The target, a Fibrobacter succinogenes major paralogous domain-containing protein, presents a site where tyrosine, tryptophan and phenylalanine rings lie among charged side chains and exposed backbone. A binder must cover these rings while satisfying the polar groups it displaces from water. Here a 65-residue minibinder is mutated against that surface, each mutant being built on and compared with the current lead, initially the starting design. All structures and effects on binding are computed, and none has been tested experimentally.

Target sequence: MKNTNSIYVLILLLFSLSVFTSSETNGQKSSSIATDIEGNKYKTIVIGNQVWMTENLKTKKLNDGTLIPNISDMTEWVRTTKPAFSWYENDISKKSIHGGLYNWQAVNTGKLCPEGWRVPSDTDWKILIEYLGGTEIAFTKLEKIGFSPVYNGYRYGYYWGSGIFYEKGITGYWWTSTKATDTHIWSRTISIKNRKIYRSYFTSNNGFSIRCVKCN

Starting binder: MTEKEKKVEEAREKFKKLFRKYVEELVDLEDDNEEMDIELIQFIANFKIVKEFKKEGLLKYLPKF

Co-folded model of the target and the binder:
């Protein structure tokens, strides 16, 4: 036989290949530029077999040209059943370049990301995190490969205090396109303090960031 | 700014600070895994604050759920 030594050498080679194939260059390829219907430009990056935007979406229009309502009022925000967005603390200044906070209804149009791009599914995020080596190290790897998480906080959309903004500069919340239940949608939360990427689900009236991924 | 507007702003800022504090504390107590029921954590934090605000007569300054 091939004894345990042959198997051991093969295992070592697989580990070595894994180390070599986790090359820094895969996450650092030159980005191309994606453009939305308003002419906003977004740098992109190749990560494994996926192409991600490296900026949060900031469109005020669906990709068919339809205007997305900008809802400042807290009561109107909580009660709307239509696509909506807001800028963090309703500030349209330089801070609006960190992207908009969109409710699920905007995501659910299927037209929020530019043509050729889509809101990532729950599976798209899982693939990304696994490519980066899993939840224990993915936070650090996202910073290193140029994904450039922008921590724009969120707008709360459930229970008392709804319509208030939280956690800009500390935490980022991103919608996925995948429902968890009839009323809840899978999302990703990235915490600077805890250095973790969390998978959670939320009701539809929260305002979260969007990070588009290229259609297959 | 009117007295009512000042009370609304103060109540909102107090709620915001407490909510951030309680959510952070509850997140710190959870297991270190990739799945976390953050909405439940937010609800628990919210419930604690609402109970306190009710005792202090502050709920009327927040948007109704």
């Amino acid at each position: 036989m091939k004894n345990t030594n042959s198997i051991y050498v093969l295992i070592l080679l697989l580990f070595s290949l894994s180390v070599f194939t986790s090359s820094e260059t895969n996450g650092q390829k030159s980005s191309s530029i994606a453009t939305d219907i308003e002419g906003n430009k977004y740098k992109t990056i190749v990560i494994g077999n996926q192409v991600w935007m490296t900026e949060n979406l900031k469109t005020k229009k669906l990709n068919d040209g339809t205007l997305i309502p900008n809802i400042s009022d807290m009561t109107e925000w909580v009660r709307t059943t239509k696509p909506a967005f807001s800028w963090y603390e309703n500030d349209i200044s330089k801070k609006s370049i960190h992207g908009g906070l969109y409710n699920w209804q905007a995501v659910n149009t299927g037209k929020l990301c530019p043509e050729g791009w889509r809101v990532p599914s729950d599976t798209d995020w899982k693939i990304l995190i696994e490519y980066l080596g899993g939840t224990e190290i993915a936070f650090t790897k996202l910073e290193k490969i140029g994904f450039s998480p922008v921590y724009n906080g969120y707008r709360y959309g459930y229970y008392w205090g709804s319509g208030i903004f939280y956690e800009k500069g500390i935490t980022g919340y991103w919608w996925t396109s995948t429902k968890a239940t009839d009323t809840h949608i899978w999302s990703r939360t990235i915490s600077i303090k805890n250095r973790k990427i969390y998978r959670s689900y939320f009701t539809s009236n929260n305002g979260f960031s969007i990070r588009c991924v290229k259609c297959n | 700014m009117t007295e009512k507007e000042k009370k609304v702003e103060e109540a909102r800022e107090k709620f915001k600070k407490l909510f951030r504090k309680y959510v952070e504390e509850l997140v710190d107590l959870e297991d270190d895994n990739e799945e976390m029921d953050i909405e439940l954590i937010q609800f628990i934090a919210n419930f604690k604050i609402v109970k306190e605000f009710k005792k202090e007569g502050l709920l009327k300054y927040l948007p109704k759920f």

## Tyrosine at 42

Calculations indicate that p.Gln42Tyr strongly disfavors complex formation. In the binder's second helix, Gln42 hydrogen-bonds to target Tyr154 and rests against Tyr156. The mutant cannot be placed reliably on the target, perhaps because a rigid ring does not fit where the slimmer amide does.

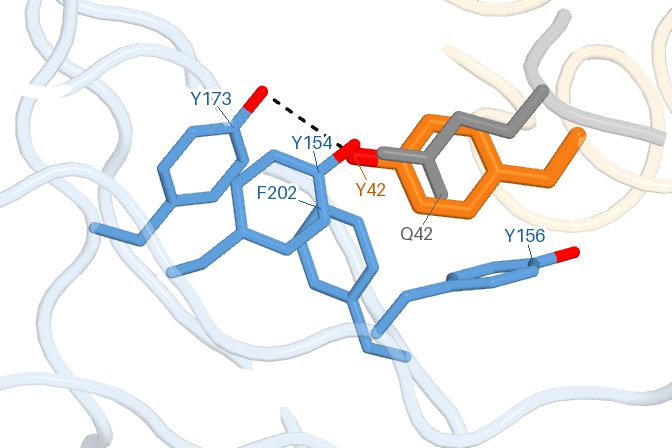
The p.Gln42Tyr mutation near target Tyr154 and Tyr156, with the old side chain gray, the new one orange and target residues blue. Here and below, any dashes link polar atoms that lie close in one sampled model; the text counts only contacts that most of the models share.

## Aspartate at 34

If p.Glu34Asp is applied, predicted binding stays flat. Both residues touch target Thr135 and form a backbone-to-backbone hydrogen bond with Arg199. That bond needs no particular side chain, which probably explains why this binder loop tolerates the shortening.

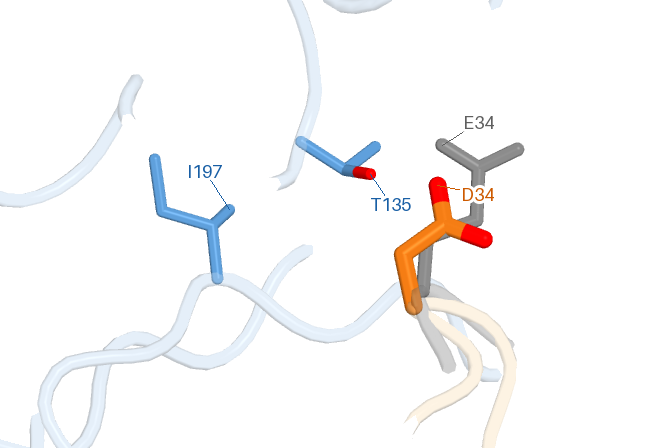
The p.Glu34Asp mutation beside target Thr135 and Ile197.

## Leucine at 39

For the p.Glu39Leu mutant, predicted affinity declines sharply. Glu39, in the second helix, lies against target Phe202 and hydrogen-bonds to His184 and to both the side chain and backbone of Thr203. No dependable complex emerges with leucine, which could cover a ring but cannot replace the carboxylate's hydrogen bonds.

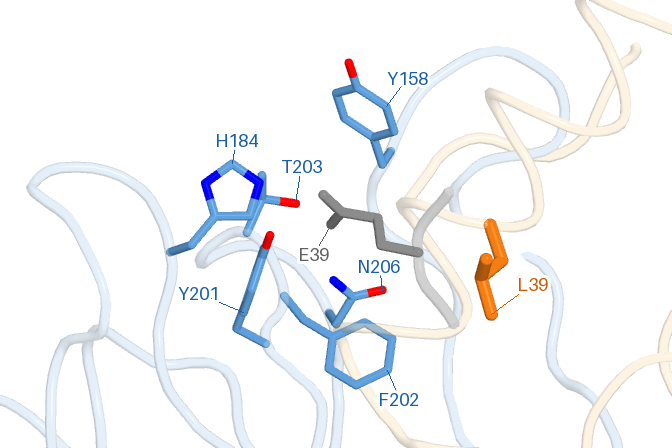
The p.Glu39Leu mutant laid onto the earlier design's pose, near target His184, Phe202 and Thr203.

## Positions 15, 19, 34 and 36

What p.Phe15Lys, p.Phe19Lys, p.Glu34Arg and p.Met36Asp together produce is much weaker predicted binding, with no trustworthy placement. In the current lead, Phe15 of the first helix covers target Trp160 and Gly161, Phe19 covers Tyr156 and Tyr166, and loop residue Met36 lies on Tyr198, next to Glu34's backbone pairing with Arg199. Charging three nonpolar positions plausibly makes their burial costly, although no single mutation can be blamed.

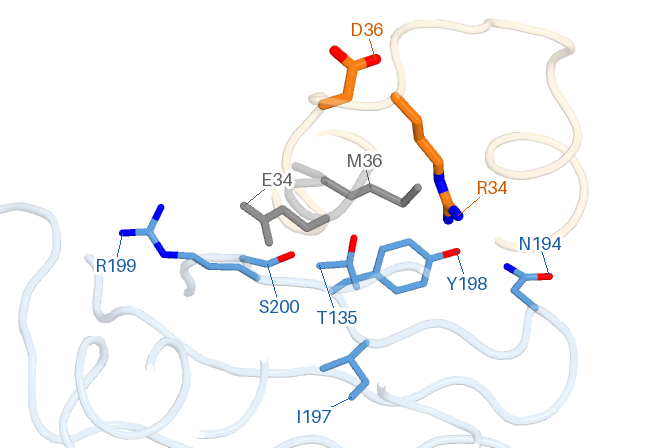
The p.Glu34Arg and p.Met36Asp mutations laid onto the earlier design's pose, near target Thr135, Tyr198 and Arg199.

## Lysine at 42

In the p.Gln42Lys mutant, the modelled association is weaker than in the current lead. Lysine keeps the hydrogen bond to target Tyr154, adds one to Tyr173, and lies against both rings and Tyr156. Elsewhere, binder Glu24 gains a salt bridge to target Lys193, but binder Met36 loses its backbone bond with Arg199. That loss, or the cost of burying a charge among rings, may outweigh the added contacts.

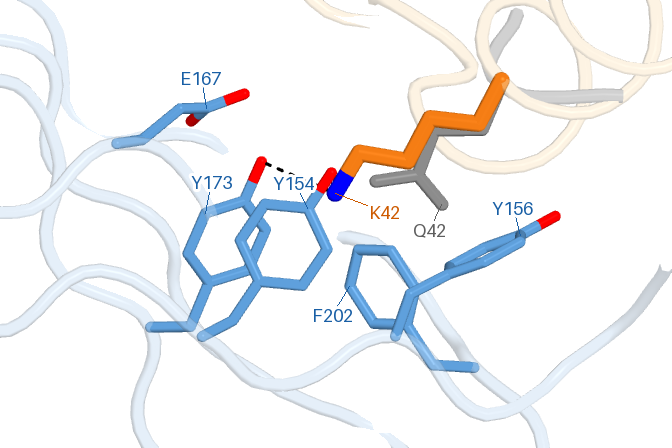
The p.Gln42Lys mutation among target Tyr154, Tyr156 and Tyr173.

## Methionine at 15

Calculations indicate that p.Phe15Met is roughly neutral toward complex formation. Methionine leaves target Trp160 and Gly161 for Ile164, while binder Glu24 pairs with target Lys193 and binder Gln42 settles against target Tyr154. One nonpolar contact apparently substitutes for another, and the starting design remains the current lead.

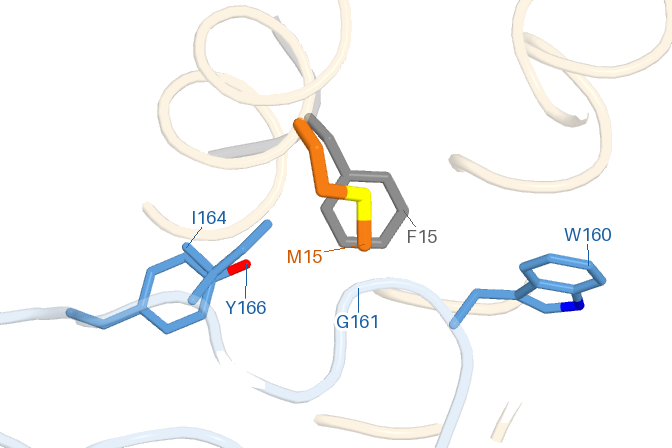
The p.Phe15Met mutation near target Trp160, Gly161 and Ile164.

## Glutamate at 20

If p.Arg20Glu is applied, binding is expected to go up. Arg20, in the first helix, only grazes target Ile170, whereas glutamate lies against Tyr166 and Glu167 and hydrogen-bonds to the Glu167 backbone. Binder Lys16 also gains hydrogen bonds to target Tyr88 and the Phe165 backbone, and binder Glu24 pairs with Lys193. An acid beside an acid looks unpromising, but reaching the backbone seems to outweigh any repulsion. This mutant becomes the current lead.

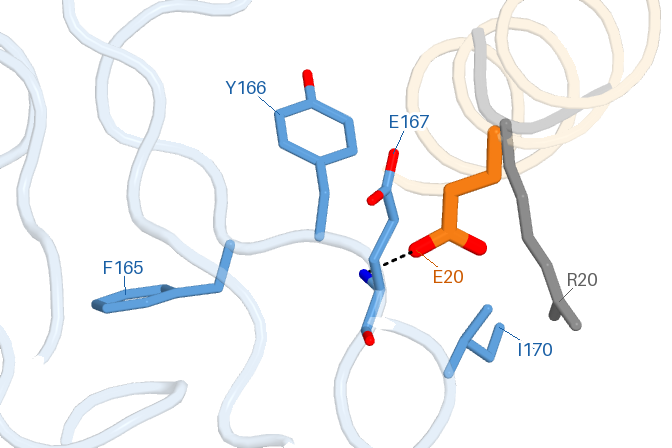
The p.Arg20Glu mutation beside target Tyr166, Glu167 and Ile170.

## Positions 24, 33, 43 and 47

For the mutant combining p.Glu24Gln, p.Asn33Gly, p.Phe43Tyr and p.Phe47Glu, predicted affinity improves. Gln24 trades the salt bridge with target Lys193 for close contact with that residue and a hydrogen bond to Asn194. Position 33 stays peripheral, and Tyr43 rests on target Tyr159 as phenylalanine did. Glu47 touches and hydrogen-bonds to Tyr159, where Phe47 had no consistent partner. Binder Asp28, Asp31 and Glu39 also gain contacts with target Asn194, Tyr198 and Tyr158, respectively. The new hydrogen bonds may contribute, but the credit cannot be divided. All four mutations pass into the current lead.

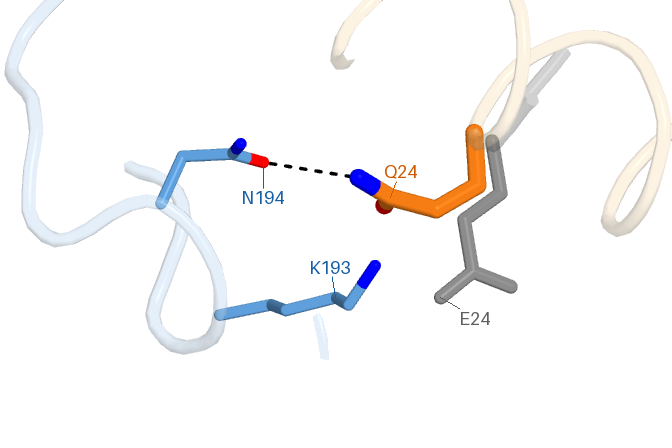
The p.Glu24Gln mutation beside target Lys193 and Asn194.

## Glycine at 34

What p.Glu34Gly produces is essentially unaltered predicted binding. The contact with target Thr135 disappears, yet the backbone bond with Arg199 survives. As with aspartate, the main chain appears to do the useful work here. The mutation is not retained.

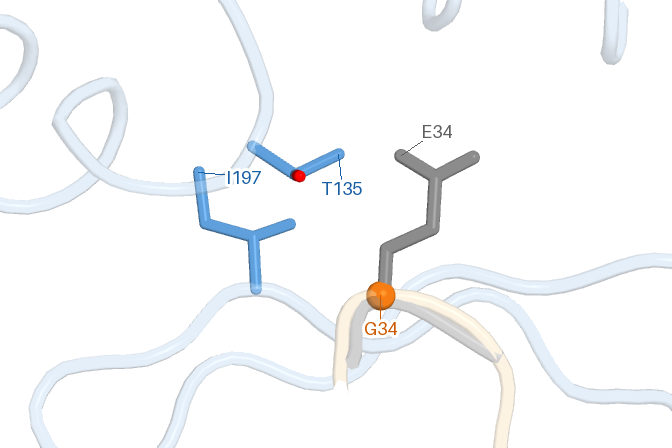
The p.Glu34Gly mutation beside target Thr135 and Ile197.

## Positions 20, 46, 62 and 64

In the mutant carrying p.Glu20Asp, p.Asn46Gln, p.Leu62Lys and p.Lys64Ile, the modelled association is far weaker than in the current lead. The shorter Asp20 loses the backbone bond to target Glu167 while keeping its negative charge nearby, and binder Lys16 loses its bond to target Tyr88. Lys62 puts a charged residue against target Trp160 in place of leucine. Gln46 adds hydrogen bonds to target Tyr156 and the Gly161 backbone, and Ile64 reaches Met74 and Ser162. Uncompensated charge at 20 or 62 may overwhelm these gains, though neither is tested alone.

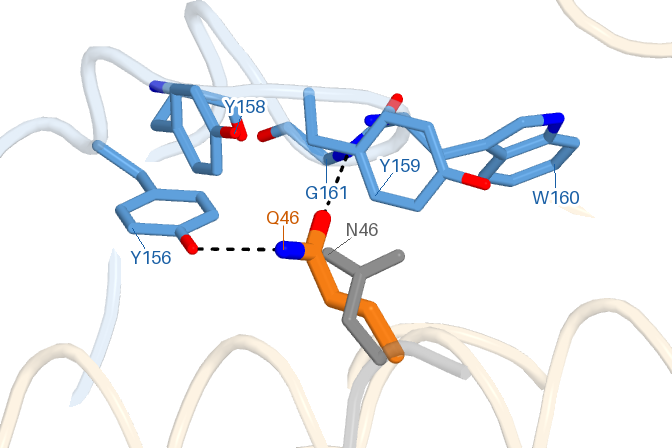
The p.Asn46Gln mutation near target Tyr156, Tyr159, Trp160 and Gly161.

## Lysine at 39

Calculations indicate that p.Glu39Lys disfavors complex formation. Lysine lies against target His184, Tyr201 and Phe202 but makes none of glutamate's hydrogen bonds. Binder Ile38 gains contact with target Tyr173, while binder Met36 loses its backbone bond with Arg199. Together with the leucine result, this suggests that the position needs a hydrogen-bond acceptor.

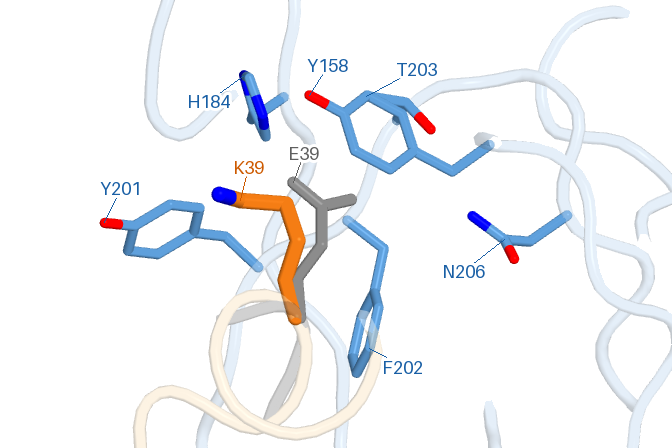
The p.Glu39Lys mutation near target His184, Tyr201, Phe202 and Thr203.

## Positions 19, 20, 39 and 42

If p.Phe19Ile, p.Glu20Arg, p.Glu39Ile and p.Gln42Val are applied, binding is expected to go down steeply. No credible complex is obtained, so the new contacts are unknown. The set removes the ring facing target Tyr156 and Tyr166, undoes the favorable mutation at 20, and strips the groups that hydrogen-bond to target His184, Thr203 and Tyr154. The decline fits the earlier single mutants without isolating a cause.

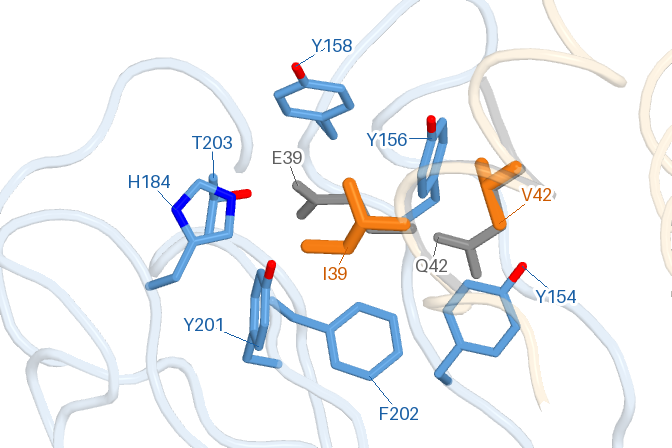
The p.Glu39Ile and p.Gln42Val mutations laid onto the earlier design's pose, near target Tyr154, His184 and Thr203.

## Positions 28, 35, 38 and 65

For the mutant combining p.Asp28Tyr, p.Glu35Phe, p.Ile38Val and p.Phe65Tyr, predicted affinity holds steady. Tyr28 and Phe35 give up salt bridges to target Lys193 and Arg199, the former now leaning on Lys193 and the latter on Trp186 and Tyr201. Val38 keeps only target Phe202, and Tyr65 remains marginal. Binder Gln24 shifts from target Lys193 and Asn194 to Glu167, Ile170 and Thr171. Gains and losses may cancel, and the current lead stands.

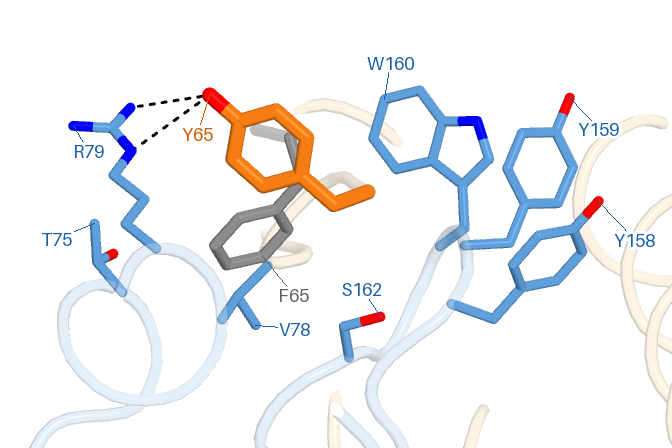
The p.Phe65Tyr mutation near target Val78, Tyr159, Trp160 and Ser162.

## Positions 39, 46, 59 and 65

What p.Glu39Tyr, p.Asn46Tyr, p.Leu59Ile and p.Phe65Gln together produce is much weaker predicted binding. Tyr39 touches target Phe202 and Thr203 without glutamate's hydrogen bonds, and Tyr46 keeps Tyr159 but loses Trp160. Ile59 preserves the Trp160 contact, and Gln65 reaches Tyr159. Binder Asp37 gains a hydrogen bond to target Tyr201, but binder Glu47 loses its bond to Tyr159, and contacts with target Met74 and Tyr198 lapse. Replacing Glu39 is a likely contributor, though the bulk at 46 may also matter.

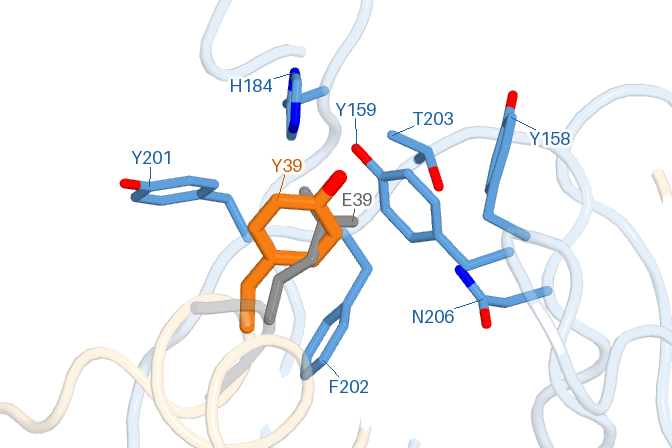
The p.Glu39Tyr mutation near target His184, Phe202 and Thr203.

## Leucine at 38

In the p.Ile38Leu mutant, the modelled association is about as strong as in the current lead. Both isomers fit against target Thr189, Ser200 and Phe202, suggesting that nonpolar volume matters more than branching at this point in the second helix. Isoleucine stays.

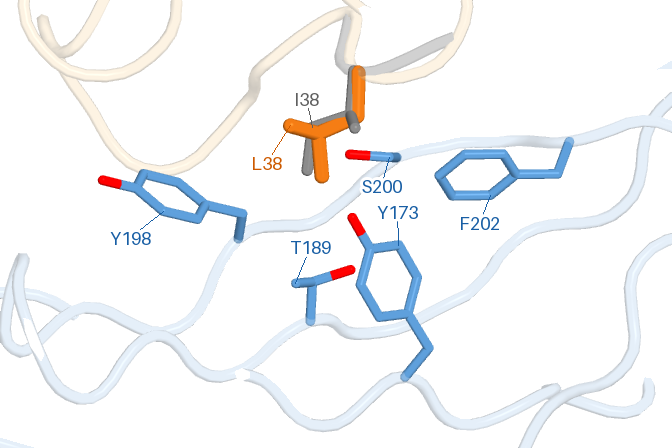
The p.Ile38Leu mutation against target Thr189, Ser200 and Phe202.

## Glycine at 46

Calculations indicate that p.Asn46Gly is roughly neutral toward complex formation. Asparagine touches target Tyr159 and Trp160 and hydrogen-bonds to the Trp160 backbone, whereas glycine merely brushes Tyr159. Binder residues 38, 42 and 43 gain contacts with target Tyr173, Tyr154 and Tyr158, respectively, so closer seating of the helix may offset the loss. The mutation is not kept.

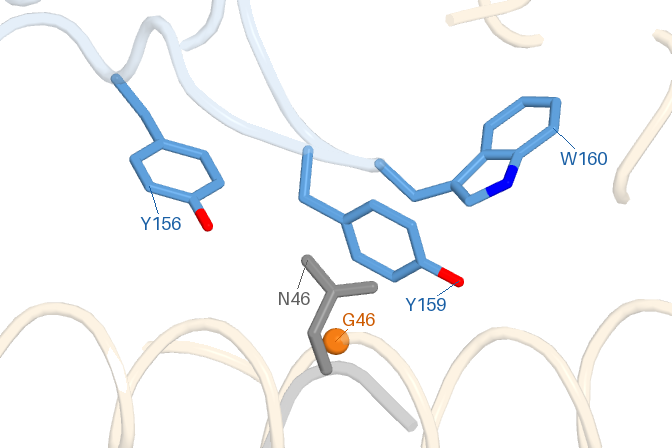
The p.Asn46Gly mutation near target Tyr159 and Trp160.

## Lysine at 12

If p.Arg12Lys is applied, predicted binding stays flat. Both side chains extend from the first helix against target Met74 and Ile164, presumably through their hydrocarbon stems, so the guanidinium group seems dispensable. The current lead is unchanged.

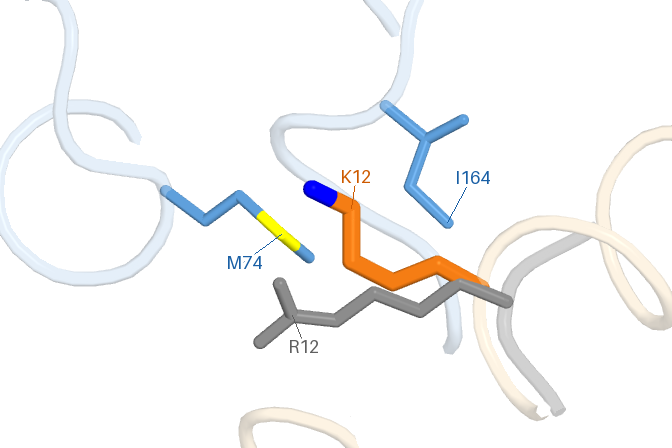
The p.Arg12Lys mutation beside target Met74 and Ile164.

## The resulting design and its interface

The best design carries p.Arg20Glu, p.Glu24Gln, p.Asn33Gly, p.Phe43Tyr and p.Phe47Glu. It is predicted to bind far better than the starting design, with a confidently modelled interface.

Final binder: MTEKEKKVEEAREKFKKLFEKYVQELVDLEDDGEEMDIELIQYIANEKIVKEFKKEGLLKYLPKF

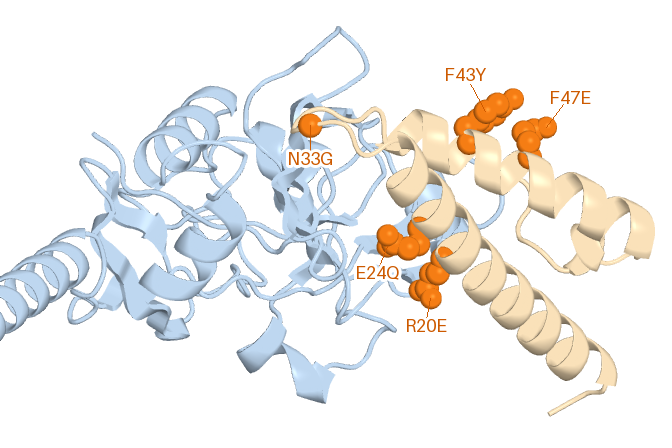
The whole final complex, with the target pale blue, the binder pale orange and side chains that differ from the start as orange spheres.

The predictions favor a binder that covers the target's rings and supplies well-placed polar partners around them. The clearest preferences are for glutamate at 39, bonding to target His184 and Thr203; neutral glutamine at 42, bonding to Tyr154; and glutamate at 20, long enough to reach the Glu167 backbone. Gln24, Gly33, Tyr43 and Glu47 are favored as a set. Binder Lys16 engages target Tyr88 and Glu89, and the backbone of binder residues 34 and 36 pairs with target Arg199.

Nonpolar cover comes from binder Phe15, Phe19, Met36 and Ile38, with Val50, Leu59 and Leu62 around target Trp160. There is latitude for methionine at 15, leucine at 38, lysine at 12, aspartate or glycine at 34, and glycine at 46. The models argue against nonpolar or positive residues at 39 and against a bulky ring or positive charge at 42. Less certainly, because the evidence comes from combined mutations, they discourage shortening Glu20, enlarging Asn46 and introducing charge into the nonpolar contacts.